Nanobody variants against the phosphocarrier protein HPr

Our target is HPr, a small bacterial protein that relays a phosphoryl group during sugar uptake. The site we are looking at is formed by two helical stretches and their adjoining loops, where hydrophobic side chains lie among charged and polar ones. Every structure and binding outcome here is a computed prediction, with nothing measured at the bench.

Here is the target: MERTVKILNESGLHARPAALLVKTASQFKSDIKIEFNGNTLNAKSIMNVMSMGLRKDDEIKLIIDGPDAEEAMKALVELIESKFNEA

And here is the starting nanobody: QVQLQESGGGLVQPGSSLRLSCAASGFPFVLFNMHWVRQAPGKGPEWVSSIDPLLGETNYATSVKGRFSISRDNPSKTLYLQMNSLRPEDSAVYYCARPTRLLQRTTDPREFYRGQGTQVTVSS

Co-folded model of the target and the binder:
């Protein structure tokens, strides 16, 4: 399953939100990938997530496949859209 | 709809153990700090314990530290409280609770959604 989401954090996906994204994704058995600018990277890898250099208003595509894909999508979308609970 | 369903309470003697469970649904459980709160007759709600959703860090009220153990199982969306060395002052309705916002860190019981509770009575 796939869904496009926008990064809303003013400072982009810096170390804290990147760590939260990876830790959240790692709670699920499904394969979770992020597509951005033609690259597809593993959402469970802090190195992959940090390497994307995501900024405010960048759009990413979440690509999730596996037995808990629907729950994983809901959790990740809610986390991103809440700005990782940052002000 | 957010649902929290506690179970495992009962009538036990002092020194006994009980394990409480809470089945959670209707929200992304993995993103919420989860809490136990208790309320004895004629008293206000008392925060008991919390567990961080991702790192698993646990916190306890001074009155239960060393006797109670909180845990969670994120895949099954279940929260637990292992209560050992129970005392009569532990008698209360025990509530599973979550804060209103994801990742929120608070111990103020007024900022929680909670279930219907399970009665724990410690008496001879």
């Amino acid at each position: 399953m796939e869904r496009t989401v926008k990064i809303l954090n003013e400072s982009g996906l810096h170390a804290r939100p990147a760590a939260l994204l990876v830790k959240t994704a790692s709670q699920f058995k499904s394969d979770i990938k992020i597509e951005f600018n033609g690259n597809t990277l593993n959402a469970k890898s802090i190195m992959n997530v940090m390497s994307m250099g995501l900024r405010k208003d960048d759009e990413i595509k979440l690509i999730i496949d596996g037995p808990d894909a629907e729950e994983a999508m809901k959790a990740l979308v809610e986390l991103i859209e809440s700005k990782f609970n940052e002000a | 709809q957010v649902q929290l369903q506690e179970s495992g309470g009962g009538l036990v003697q002092p020194g006994s153990s009980l394990r409480l469970s809470c089945a959670a649904s209707g929200f992304p459980f993995v993103l919420f700090n989860m809490h136990w709160v208790r309320q004895a007759p004629g008293k206000g709600p008392e925060w008991v314990s919390s567990i961080d959703p991702l790192l698993g860090e646990t916190n306890y009220a001074t009155s239960v530290k060393g006797r109670f153990s909180i845990s969670r199982d994120n895949p099954s969306k279940t929260l637990y409280l292992q209560m050992n060395s129970l005392r009569p002052e532990d008698s209360a309705v025990y509530y599973c609770a979550r804060p209103t916002r994801l990742l929120q860190r608070t111990t103020d019981p007024r900022e929680f959604y909670r279930g219907q509770g399970t009665q724990v009575t410690v008496s001879s």

Numbering runs sequentially along each chain, without an antibody scheme. In the binder's CDR1, Pro28 rests on target Ala75 and Glu78, Val30 on Gln27 and Phe28, and Leu31 on Thr24, Ala75 and Leu79. In CDR2, Leu54 and Leu55 meet target Lys23, with Leu54 also reaching Gln27. In CDR3, Leu102 and Leu103 lie around target Asn85. From the framework, Asn74 hydrogen bonds to target Gln27, and Lys77 forms a salt bridge with target Glu71.

Each trial mutates the best design so far, which we will call the reference, and is compared with it.

We begin with L103Y, and the binder's predicted hold on the target loosens sharply. Leu103 in CDR3 lies against target Asn85, whereas the tyrosine variant cannot be placed on HPr with confidence. A rigid ring with a hydroxyl may fit poorly where a smaller aliphatic side chain sat. The starting design remains our reference.

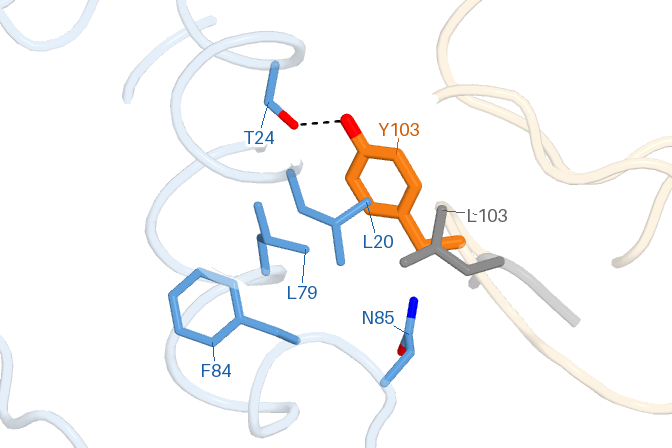
L103Y near target Leu20, Leu79, Phe84 and Asn85, with the old side chain gray, the new one orange and target residues blue. Here and below, any dashes link polar atoms that lie close in one sampled model; the text counts only contacts that most of the models share.

Once P53F and L102P are in the sequence, predicted affinity is lower. Binder Pro53 in CDR2 has no lasting target contact, while Leu102 leans on target Glu78 and Ser82 and hydrogen bonds through its backbone to Asn85. The variant has no reliable placement. Removing one proline and adding another could reshape either loop, so we cannot assign the blame, and neither is kept.

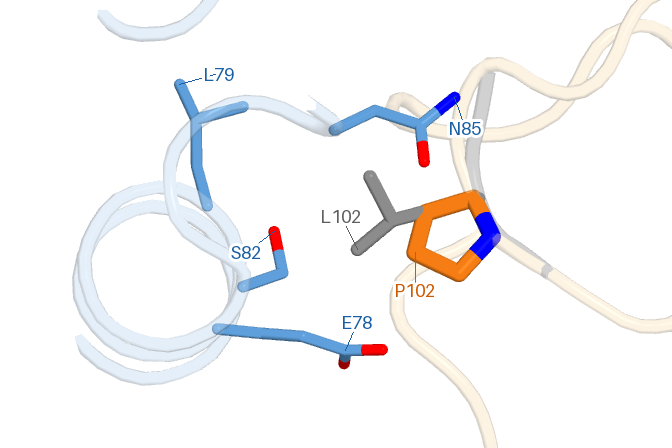
L102P beside target Glu78, Leu79, Ser82 and Asn85.

Next come F32R and Q104T; the binder is now predicted to bind far less readily. In the reference, Phe32 of CDR1 only grazes target Glu78, and Gln104 of CDR3 only grazes Asn85. Arginine might seem a natural partner for that glutamate, but no convincing complex emerges. Such light contacts do not explain so large a loss, and we drop the pair.

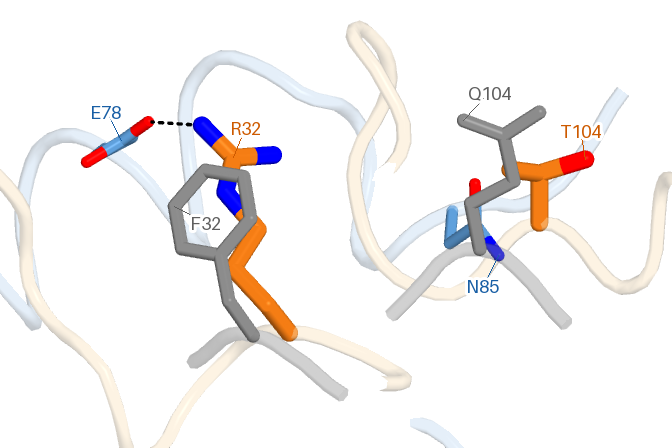
F32R and Q104T with target Glu78 and Asn85.

With P28L and L102Y, the binder is expected to bind much less avidly. Both original residues touch target Glu78, Pro28 from CDR1 and Leu102 from CDR3, and the variant's position is uncertain. Each replacement is bulkier, and one also frees a constrained backbone, so crowding or a changed loop shape is plausible. The reference stands.

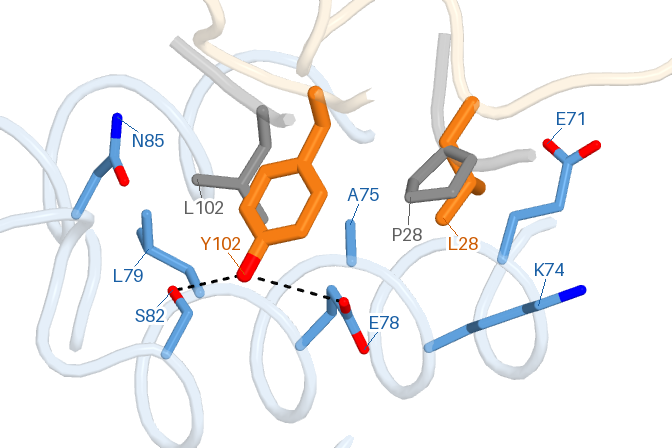
P28L and L102Y along target Ala75, Glu78, Ser82 and Asn85.

With L31H alone, the modelled grip on HPr weakens greatly. Binder Leu31 nestles among target Thr24, Ala75 and Leu79, a largely nonpolar patch, and with histidine there is no dependable bound arrangement. The likely reading is that this patch prefers an aliphatic side chain to a flat, polar ring. We keep the leucine.

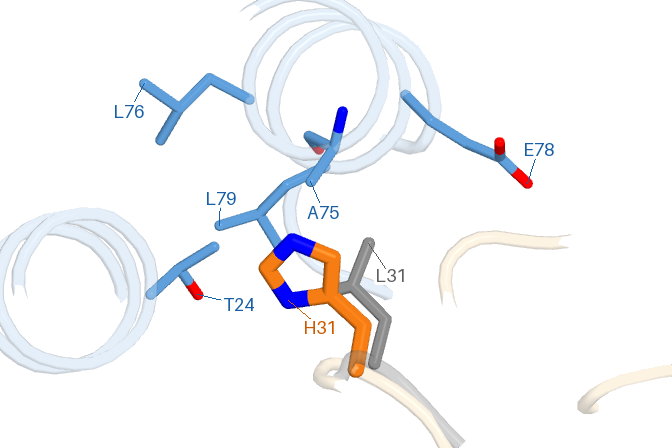
L31H laid onto the reference pose, among target Thr24, Ala75 and Leu79.

Once L54Y and Q104H are in place, computed affinity is far lower. Binder Leu54 lies against target Lys23 and Gln27, whose side chains offer hydrocarbon stems beneath their polar tips, while Gln104 hardly reaches target Asn85. We get no trustworthy view of the new contacts. Tyrosine may be too large here, though the histidine could also matter, and both are set aside.

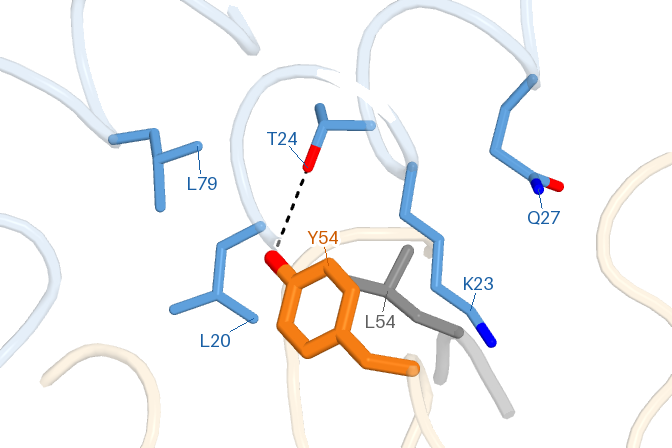
L54Y near target Leu20, Lys23, Thr24 and Gln27.

Now take F27D with L31H; the binder engages much less readily in the prediction. Its Phe27, in CDR1, only brushes target Lys74, and Leu31 occupies the nonpolar patch. The variant finds no clear seat on HPr. Histidine was already costly alone, so all we learn about the aspartate is that it offers no rescue. Neither goes forward.

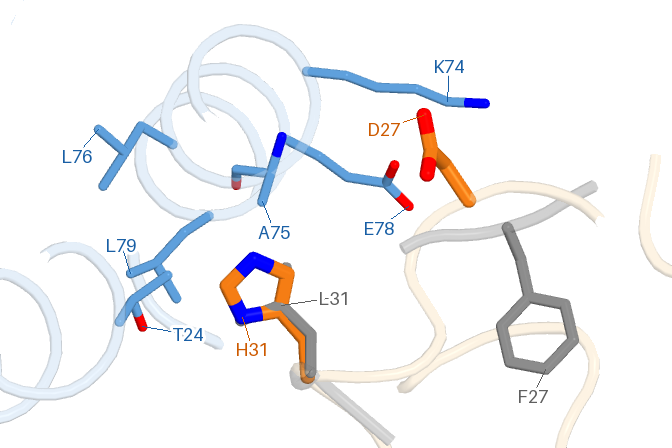
F27D and L31H laid onto the reference pose, with target Thr24, Lys74, Ala75 and Leu79.

With L31S and L54Q, we expect far less avid binding. These mutations remove the binder's leucines from the patch around target Leu79 and from target Lys23 and Gln27, leaving the bound geometry unresolved. Serine is small and both newcomers are polar, so lost hydrophobic contact is a reasonable inference, although we cannot divide the cost between them. The reference is unchanged.

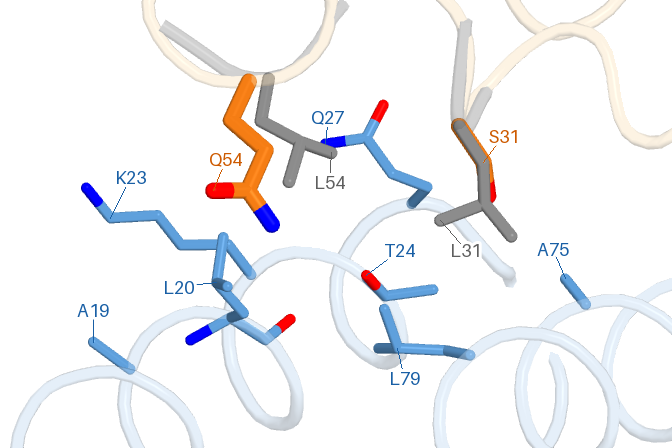
L31S and L54Q laid onto the reference pose, facing target Lys23, Thr24, Gln27, Ala75 and Leu79.

With L102I, the predicted hold tightens. Isoleucine keeps this CDR3 position's contacts with target Glu78 and Ser82 and its backbone hydrogen bond to Asn85, and it also reaches Leu79. Meanwhile, binder Leu31 gains contact with target Glu78. Moving the side chain's branch nearer the backbone may help both loops settle against the helix. This variant becomes the reference.

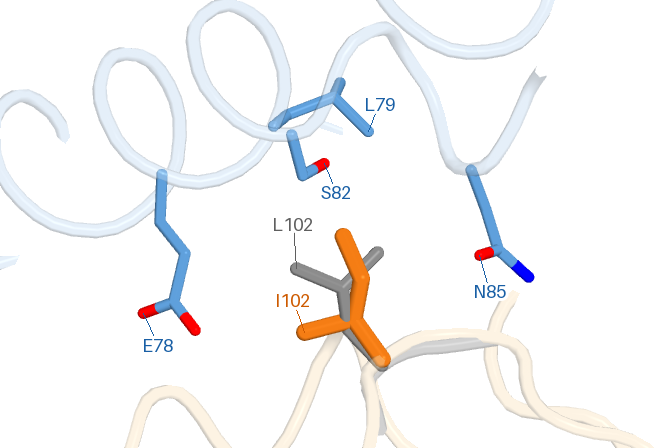
L102I against target Glu78, Leu79, Ser82 and Asn85.

Once L103F and Q104P are added, predicted affinity falls steeply. In our new reference, Leu103 touches target Leu20 as well as Asn85, while Gln104 merely skims Asn85. The variant cannot be positioned reliably. A larger ring or a restricted backbone could each disturb CDR3, and we keep neither.

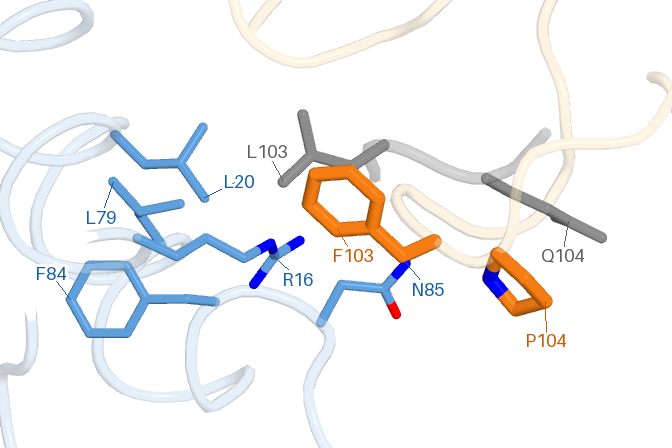
L103F and Q104P laid onto the reference pose, near target Leu20, Phe84 and Asn85.

Here is L103F by itself; the modelled binder again binds far less readily. Leucine's contacts with target Leu20 and Asn85 give way to an uncertain complex, even without the proline. Since tyrosine and phenylalanine both fare badly, the trouble is probably the ring's size or shape more than the hydroxyl. Binder Leu103 stays.

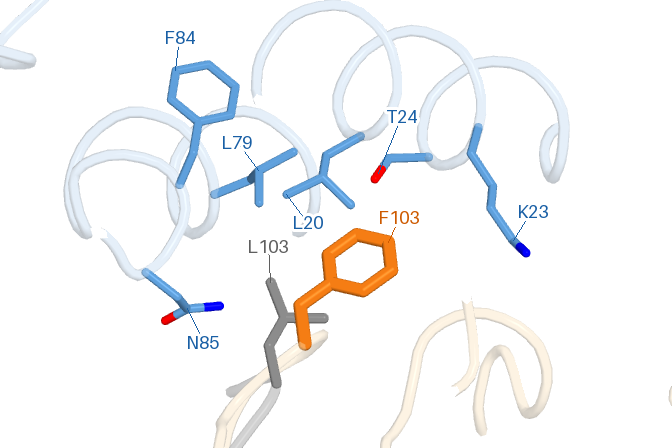
L103F among target Leu20, Thr24, Leu79, Phe84 and Asn85.

With L31F and I102M, binding is expected to be much less avid. Binder Leu31 and Ile102 both bear on target Glu78 and Leu79, and their replacements yield no credible placement. Both new residues are hydrophobic, which suggests that shape matters too in at least one of these positions. We leave the pair behind.

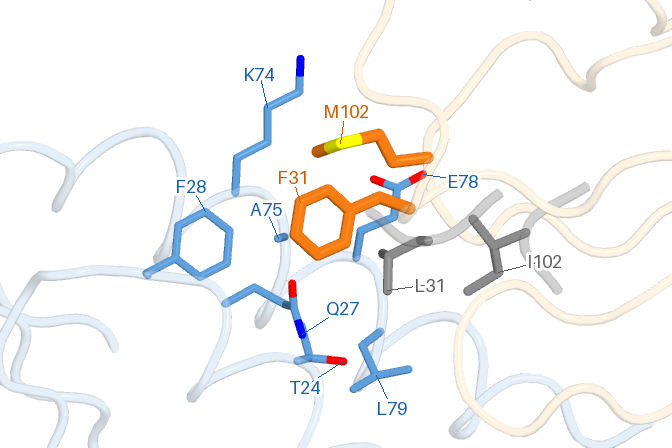
L31F and I102M with target Thr24, Phe28, Ala75, Glu78 and Leu79.

With R101K and I102L, the computed hold is about the same. In CDR3, Arg101 hydrogen bonds to target Asn85, whereas lysine makes no persistent contact. Leucine retains the contacts of Ile102, this time including target Leu79, though binder Leu31 loses Glu78. Reaching Leu79 is therefore not unique to isoleucine, and the contacts do not explain why the losses cost so little. The reference keeps Arg101 and Ile102.

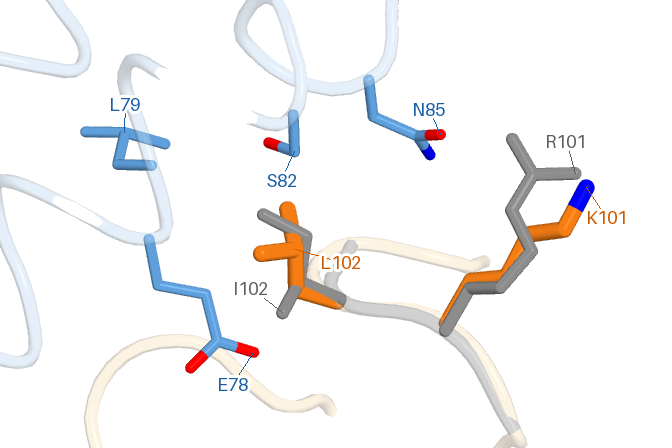
R101K and I102L beside target Glu78, Leu79, Ser82 and Asn85.

Once L55E and I102P are in the sequence, predicted affinity is essentially unchanged. In CDR2, Glu55 lies along target Lys23 as leucine did and adds a salt bridge to it. In CDR3, Pro102 keeps target Glu78 and Ser82 but gives up Leu79 and the backbone bond to Asn85. A gain may offset a loss, or both effects may be small. The reference stays.

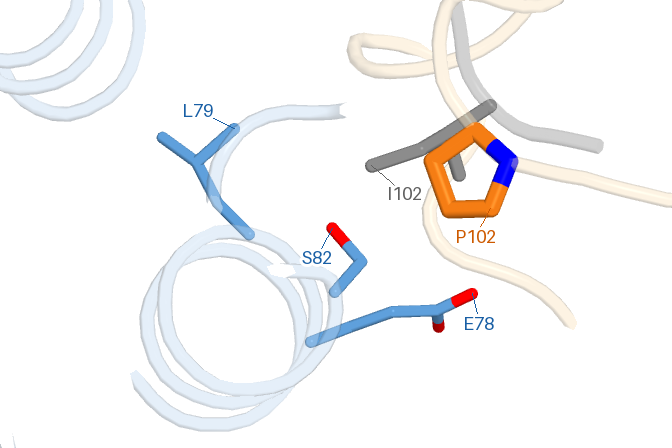
I102P against target Glu78, Leu79 and Ser82.

Now pair F32Y with L55E; the binder is predicted to bind more readily. Where Phe32 scarcely met target Glu78, Tyr32 hydrogen bonds to it, and binder Glu55 again forms a salt bridge with target Lys23. Each mutation supplies a partner for a charged target side chain, which plausibly explains the gain, although neither is tested alone. Both join Ile102 in the reference.

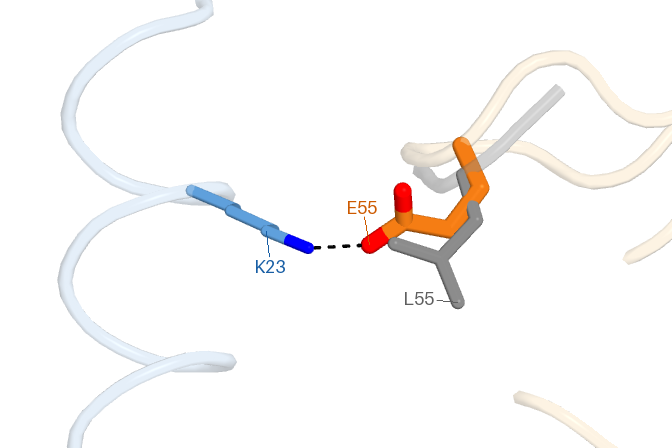
L55E next to target Lys23.

With R101H, the binder is expected to bind about as avidly as before. In this reference, Arg101 makes only glancing contact with target Asn85, and histidine has no steady partner. This CDR3 side chain appears to contribute little directly, and the mutation is not carried forward.

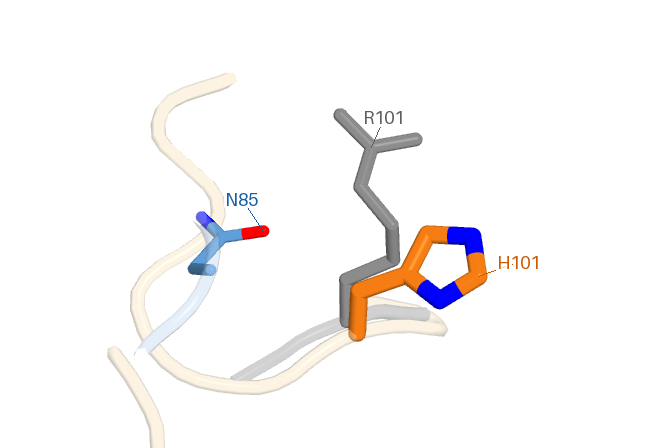
R101H with target Asn85.

With I102P and Q104E, the modelled hold tightens. Of the isoleucine's target partners, Pro102 retains Glu78 while losing Leu79, Ser82 and the backbone bond to Asn85. Binder Glu104 brushes Asn85 just as glutamine did. The contacts do not account for the gain. Proline might steady CDR3, or the added negative charge might help, but we cannot separate the two. Both enter the reference.

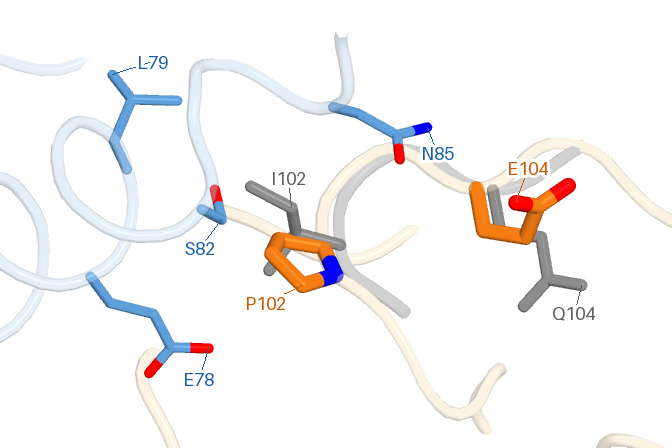
I102P and Q104E near target Glu78, Leu79, Ser82 and Asn85.

Once L31I and R101S are in, predicted affinity is higher. In CDR1, Ile31 keeps target Glu78 and Leu79 and trades Ala75 for Thr24. In CDR3, Ser101 loses the arginine's faint touch on target Asn85. Elsewhere, binder Pro28 gains close contact with target Lys74, Glu55 with Lys23, and Leu103 with Leu79. That suggests a snugger fit across the site, though neither mutation can take sole credit. We keep both.

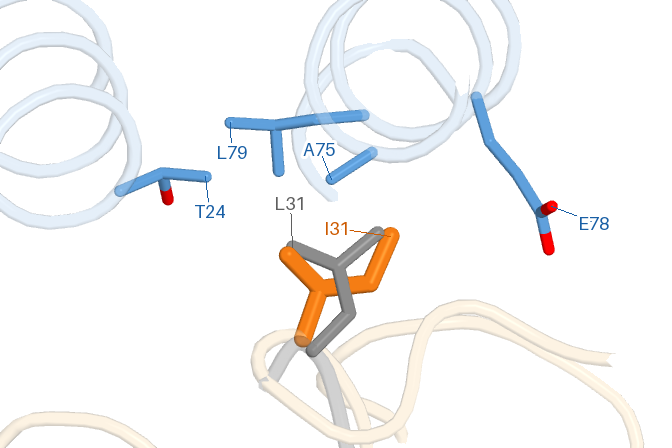
L31I among target Thr24, Ala75, Glu78 and Leu79.

This variant is the best overall, and its predicted binding is far better than that of the start. It carries L31I, F32Y, L55E, R101S, L102P and Q104E, and its interface is modelled with confidence.

Here is its sequence: QVQLQESGGGLVQPGSSLRLSCAASGFPFVIYNMHWVRQAPGKGPEWVSSIDPLEGETNYATSVKGRFSISRDNPSKTLYLQMNSLRPEDSAVYYCARPTSPLERTTDPREFYRGQGTQVTVSS

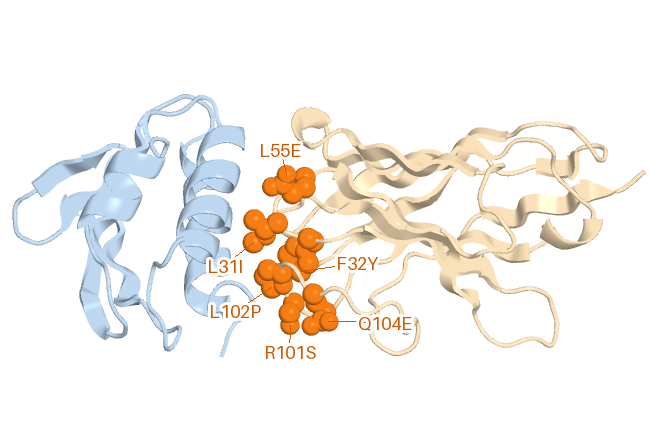
The whole final complex, with HPr pale blue, the nanobody pale orange and side chains that differ from the start as orange spheres.

So what does HPr want from a binder? The predictions favor an aliphatic core, with isoleucine or leucine at binder position 31 against target Thr24 and Leu79, and leucine at 103 against target Leu20, Leu79 and Phe84. Around it, the binder's Pro28, Val30 and Leu54 supply compact nonpolar surfaces, and its Asn74 hydrogen bonds to target Gln27. Binder position 102, beside target Glu78, accepts leucine, isoleucine or proline, with results that depend on the accompanying mutations.

The favored designs also give the target's charges a partner, with binder Tyr32 hydrogen bonding to Glu78 and binder Glu55 pairing with Lys23. Binder position 101 appears tolerant. What the predictions discourage is an aromatic ring at binder position 103 or histidine at 31. On the weaker evidence of paired mutations, they also discourage serine or phenylalanine at 31, arginine at 32, tyrosine at 102, and the replacements tried for Pro28 and Leu54. In short, they favor modest aliphatic side chains on the hydrophobic patch, with complementary polar groups around it.